The target is a putative MmcQ-like protein from Ketogulonicigenium.

Target sequence: MMQSIDLHAVTFEHAGAKLGVAMTQPFGPGADVFKLRDKMFCMTMTYQGAPAVTLKCDPERSRFLRDIHPSIIPGYHMNKQHWITVTAGPGVDADLLRFLLDEAYTLIWQSLPKAQRPPLAPG

Starting minibinder: DPPPPSEYSFRGRLLRYYREVLAEYNRVRASGSEGAPERAAALRRQLADIESTLRDLEENADPDDP

A model of the two together, with the target as the first chain:
């Protein structure tokens, strides 16, 4: 059995460190929702008994990623064009997850009026 | 038969949890016990968070979910 990364730990550390992000538990303990200015971009959850991360994703990137990665699926109970659900699987490592978290945050950031946007970190 | 609660959409799960938190909030408000005001305030913040998440979910949920 290949158990390569702790999806929830990576998400908590990386998304939780972004400027302006609040982590809340609107479903109760066991799922964390990460929001920028009250708009969610990422959520930790359990899918079919295993850890999963559901996050906002550009529709073209979503189609590309889902073609390559069997463990990346359309967003569970979310809009299928704009959300993906990530589970552990081949090619899903911490670097990919951090990249996807950055992109999800950026999508919400871009949707905000400029006066409400936190400063982006360099890079 | 209606589906088990665990098979409800995220909206359904939020509403179920909302009702549970609201019931606890009302019980704590009525209790008079030490710490009740602080616990009630925390529960009210939880209710507000669920309400906020429900509003955001209108844009983000699977339109085919109940």

Every structure here, and every gain, loss or tie, is a computed estimate rather than a measurement.

## Variant 1: L14K

Q: L14, in the binder's first helix, rests against the target's P26 and F27. True or false: swapping it for lysine would favor binding?

A: False; binding is predicted to suffer, so the starting design remains the current lead. The variant has no convincingly modelled binding position. Proline and phenylalanine offer a greasy surface, probably a poor home for a long, charged side chain.

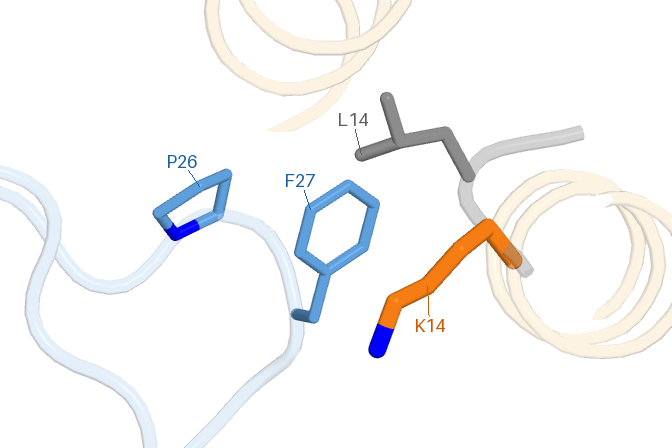
L14K beside the target's P26 and F27, with the old side chain gray, the new one orange and target residues blue. Only one of the repeated predictions is pictured each time, with dashes for its possible hydrogen bonds; a bond that most other predictions lack is treated as absent in the text.

## Variant 2: L57Y

Q: L57, in the second helix, packs against the target's M40 and M78. How does L57Y alter the interaction?

A: The predicted interaction is essentially unaltered, and leucine stays. Tyrosine keeps M78 and hydrogen-bonds to the backbone of the target's H77, but gives up M40. The new bond may roughly offset the lost packing.

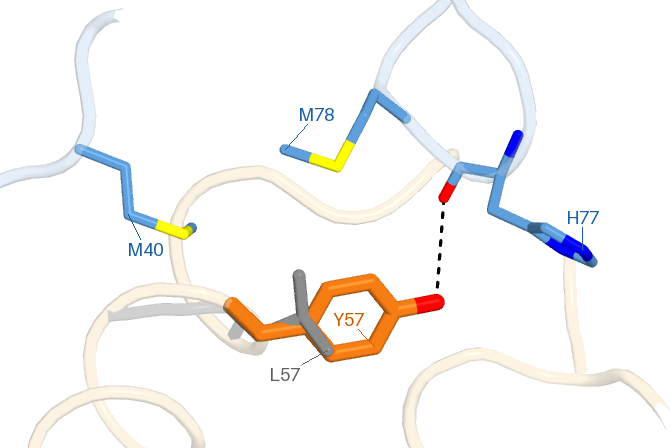
L57Y with the target's M40, H77 and M78.

## Variant 3: Y8R, F10L and S52T

Q: The binder's Y8, in the opening loop, grazes the target's H77. F10, in the first helix, lies against target residues F27, M43, M45, Y76, H77 and M78, while S52, in the second, brushes the target's K35 and D38. What do Y8R, F10L and S52T together do to the interaction?

A: They tighten it in the prediction, and all three enter the current lead. R8 still only grazes H77, L10 settles on F27 and H77, and T52 packs against D38. Leucine may fit more comfortably than the ring, or threonine's extra methyl may help, but no swap can be credited individually.

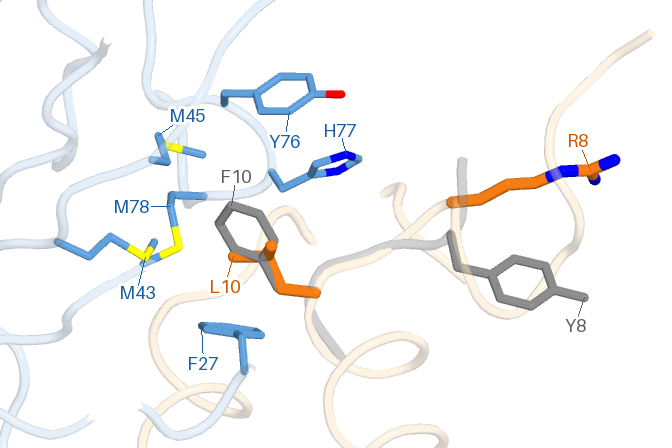
F10L and Y8R with the target's F27, M43, M45, Y76, H77 and M78.

## Variant 4: D1N, R16V and D65E

Q: The binder's D1, at the chain's start, and R16, in the first helix, make no lasting target contact. D65, in the tail, packs against and hydrogen-bonds to the target's H77. What is the net effect of D1N, R16V and D65E?

A: A large predicted loss, so none is kept. N1 and V16 stay clear of the target. E65 retains the hydrogen bond but not the packing, and the binder's D62 gains packing against the target's K80. These small changes hardly explain the drop.

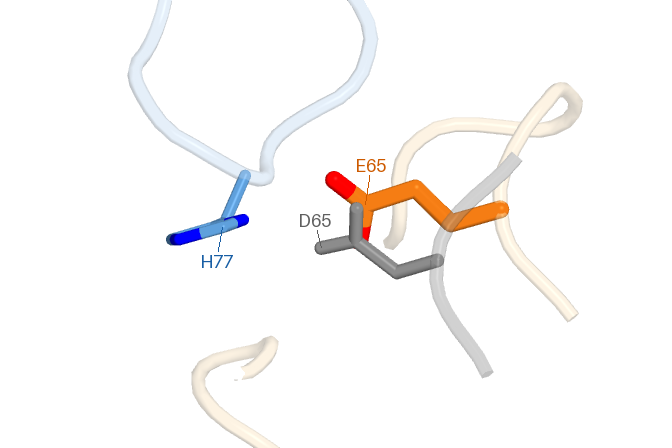
D65E beside the target's H77.

## Variant 5: E7Q, D56W and D65E

Q: The binder's E7, in the opening loop, has no steady partner, and D65 holds the target's H77. D56, in the second helix, lies against the target's K39 and M40 and hydrogen-bonds to M40's backbone. Is it true that E7Q, D56W and D65E would impair recognition?

A: True; predicted recognition is impaired, and the lead stands. Q7 remains unengaged and E65 keeps both links to H77. W56 spreads over target residues K39, M40, M78 and W83 but loses the backbone bond. The binder's L57 also lets go of M40, and its N60 of W83. Crowding is plausible, though this trio cannot assign blame.

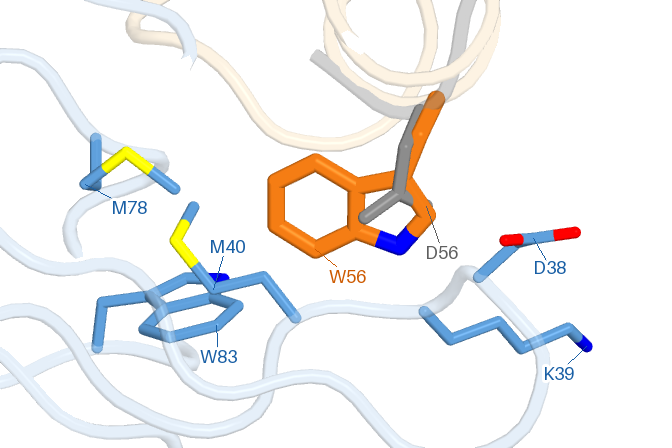
D56W with the target's D38, K39, M40, M78 and W83.

## Variant 6: D65E

Q: The tail's D65 both packs against and hydrogen-bonds to the target's H77. True or false: D65E alone would favor binding?

A: False; it is predicted to disfavor binding, and aspartate stays. Glutamate makes the same contacts, so they don't explain the result. Its longer, more flexible side chain may cost more to hold in place.

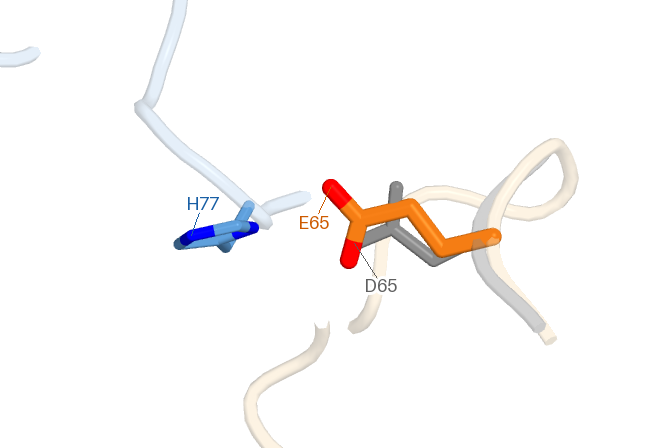
D65E with the target's H77.

## Variant 7: D56W

Q: The binder's D56 touches the target's K39 and M40 and bonds to M40's backbone. How does D56W by itself alter the interaction?

A: The predicted interaction is greatly diminished, and the swap is dropped. Tryptophan reaches the target's M78 and W83 too, but the backbone bond disappears. The binder's L57 loses M40, and its N60 loses both packing and a hydrogen bond with W83. The bulky ring seems to gain its contacts at its neighbors' expense.

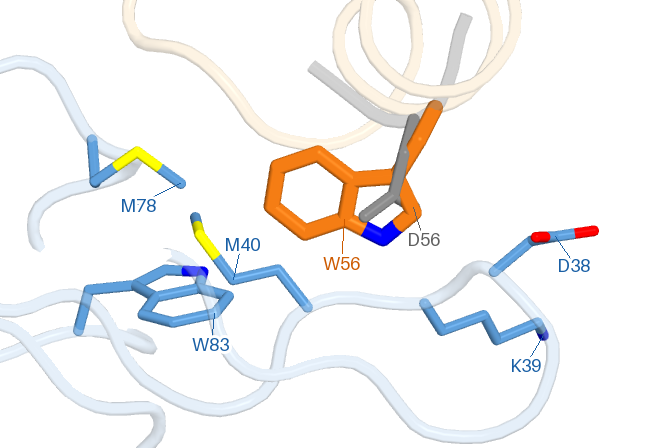
D56W among the target's D38, K39, M40, M78 and W83.

## Variant 8: S9E

Q: S9, just before the binder's first helix, only skims the target's H77. What does S9E do to the interaction?

A: It loosens the modelled interaction, so serine stays. E9 finds no steady partner, and the binder shifts. Its P2, P4 and L10 pick up the target's Y47, G75 and Y76, respectively, while L10 loses H77, L57 loses M40 and N60 loses its bond to W83. Serine often caps the start of a helix, so its value here may be structural.

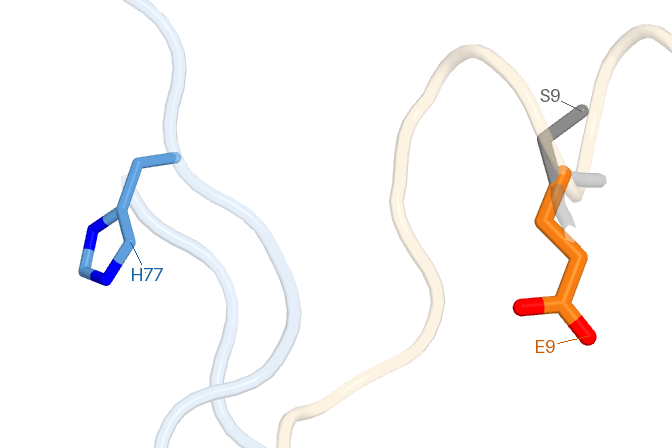
S9E near the target's H77.

## Variant 9: S6D

Q: S6, in the binder's opening loop, makes no lasting target contact. What is the net effect of S6D?

A: No net effect is predicted, and the lead is unchanged. Aspartate also stays off the target, so its charge probably just meets solvent.

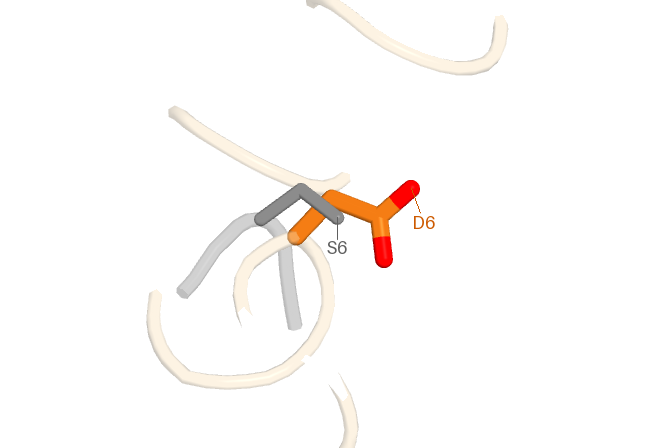
S6D, with no target residue close enough to draw.

## Variant 10: L14A

Q: The first helix's L14 leans on the target's P26 and F27. Is it true that L14A would impair recognition?

A: Not true; predicted recognition improves greatly, and this becomes the current lead. Alanine touches only F27, but the binder's T53 and L57 now reach that ring too, while its Q46 loses a hydrogen bond to the backbone of the target's Q25. A smaller side chain appears to let F27 nestle between both helices. That also fits the result with lysine, which is long as well as charged.

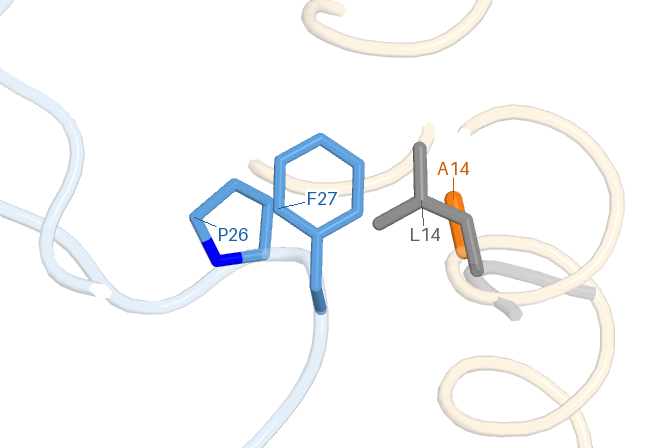
L14A beside the target's P26 and F27.

## Variant 11: S6D

Q: In the new lead, the loop residue S6 still has no steady target partner. True or false: S6D would now favor binding?

A: False; predicted binding is unaffected, and serine remains. D6 again makes no lasting contact, suggesting that this position lies outside the interface.

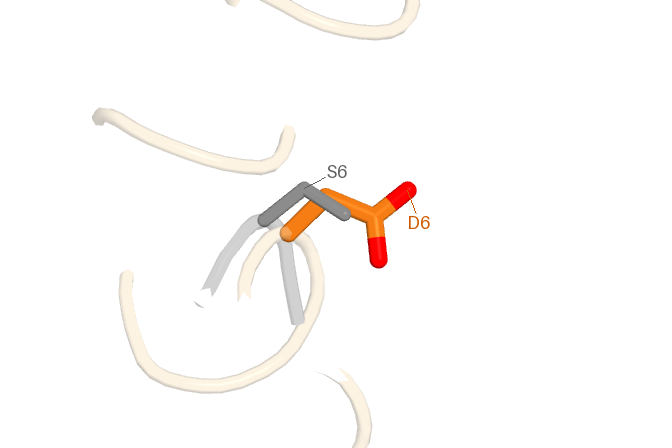
S6D, with no target residue within drawing range.

## Variant 12: P5R

Q: P5, also in the binder's opening loop, has no regular contact with the target. How does P5R alter the interaction?

A: It leaves the predicted interaction about the same and is not adopted. Arginine finds no partner either, so neither proline's stiffness nor an added charge seems to matter much here.

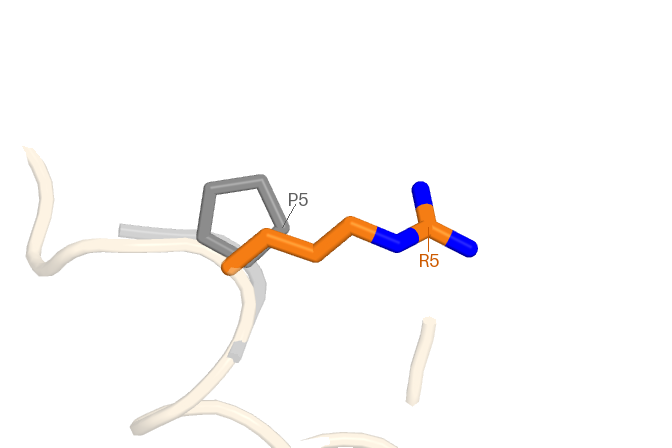
P5R, with no target residue near enough to show.

## Variant 13: D56W

Q: With A14 in place, the binder's D56 packs against the target's M40 and bonds to its backbone. What does D56W do now?

A: It sharply loosens the predicted interaction, so aspartate stays. W56 covers the target's M40, M78 and W83 without making the backbone bond. The binder's L10 loses M78, L57 loses M40, and N60 loses its bond to W83. The room made at position 14 apparently does nothing to relieve crowding here.

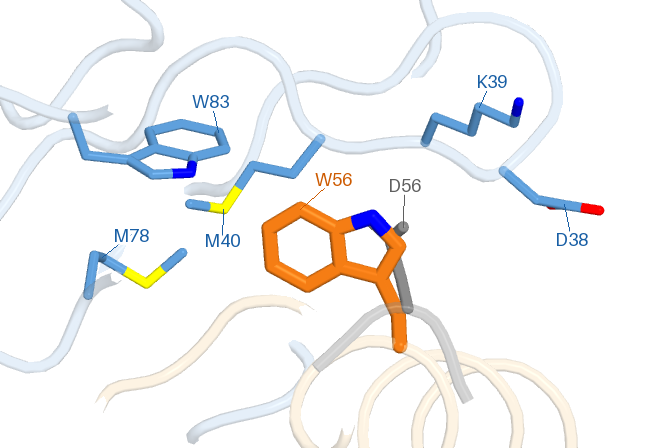
D56W beside the target's D38, K39, M40, M78 and W83.

## Variant 14: D56E

Q: The binder's D56 meets the target's M40 through packing and a backbone hydrogen bond. What is the net effect of D56E?

A: No net effect is predicted, and the lead stands. Glutamate keeps the backbone bond and trades M40 packing for packing and a salt bridge with the target's K39. Unlike tryptophan, both acids preserve that bond, which may be why either serves.

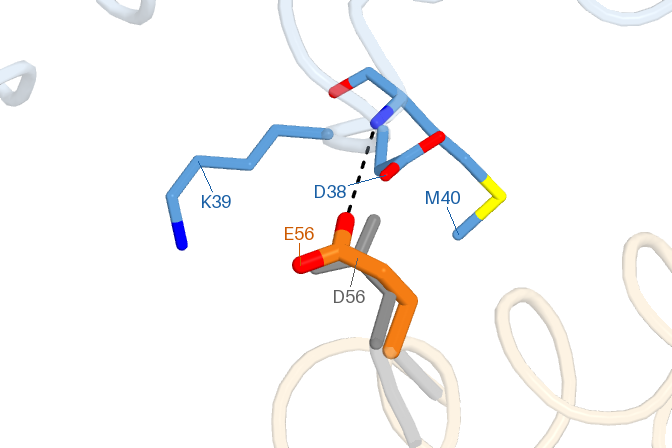
D56E with the target's D38, K39 and M40.

## Variant 15: S6D, E7Q and D56W

Q: The binder's S6 and E7 lack steady partners, while D56 holds the target's M40. Is it true that S6D, E7Q and D56W would impair recognition?

A: True; predicted recognition is severely impaired, and none is kept. D6 stays free and Q7 just brushes the target's H77. W56 contacts target residues K39, M40, M78 and W83, as the backbone bond, L57's hold on M40 and N60's on W83 all vanish. Given its effect alone, tryptophan is the likely cause.

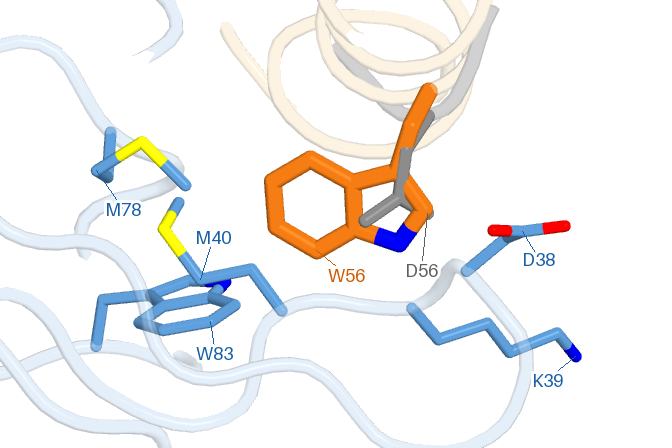
D56W and the target's D38, K39, M40, M78 and W83.

## Variant 16: D1N, E7Q and D56W

Q: The binder's D1 and E7 sit free of the target, and D56 bonds to the backbone of the target's M40. True or false: D1N, E7Q and D56W would favor binding?

A: False; they are predicted to disfavor it, and the lead holds. N1 and Q7 find no partners. W56 again trades the backbone bond for broader packing, with the same losses at binder positions 10, 57 and 60 as in variant 13. The contacts don't explain why the setback is milder here.

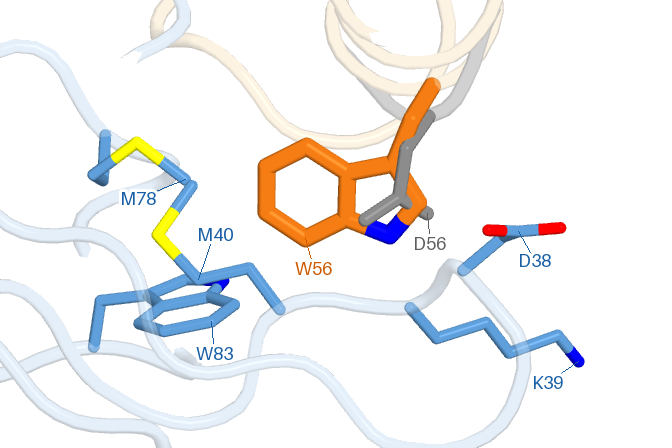
D56W near the target's D38, K39, M40, M78 and W83.

## Variant 17: P5R, E7Q and D56W

Q: The binder's P5 and E7 make no steady contacts, while D56 rests on the target's M40. How do P5R, E7Q and D56W alter the interaction?

A: The predicted interaction is greatly diminished, and all three are dropped. R5 and Q7 stay unengaged, and W56 repeats its broad packing and the losses of variant 13. The binder's D65 gains a bond to the target's H77 backbone and a salt bridge with K80, apparently too little to compensate.

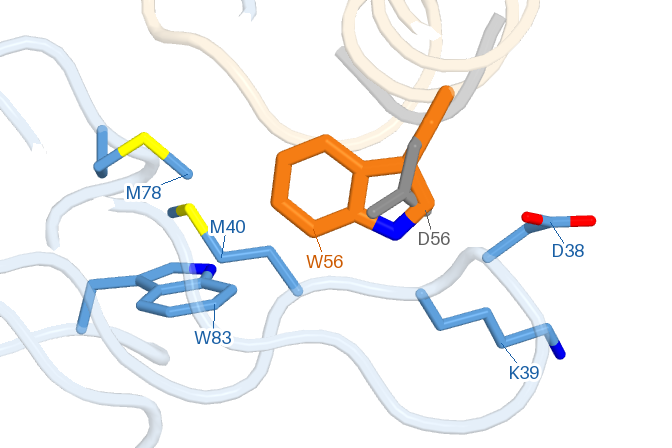
D56W alongside the target's D38, K39, M40, M78 and W83.

## What the target wants

The best design is variant 10, carrying Y8R, F10L, L14A and S52T. Its predicted binding is far better than the start's, and its interface is confidently modelled.

Final sequence: DPPPPSERSLRGRALRYYREVLAEYNRVRASGSEGAPERAAALRRQLADIETTLRDLEENADPDDP

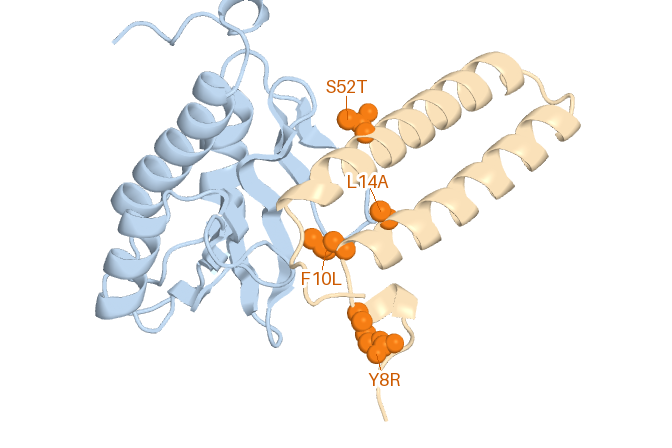
The final complex, with the target pale blue, the binder pale orange and the side chains that differ from the start as orange spheres.

The predictions favor a snug, largely nonpolar cradle for the target's F27, formed by the binder's L10, R13, A14, Y17, T53 and L57, with I50 against the target's P26. Position 14 does best with small alanine and poorly with lysine. Position 57 accepts leucine or tyrosine.

Polar contacts surround that core. The binder's D49 and T53 engage the target's K35, N60 holds the target's N79 and W83, and the tail's D62 and D65 meet its H77, with D62 also pairing with K80. At position 56, the predictions favor an acid that bonds to the target's M40 backbone, and consistently disfavor tryptophan. They also disfavor glutamate at 9 and 65, while tolerating the swaps tried at 5 and 6. On this target, side chains that leave their neighbors room appear to serve better than those that simply touch more.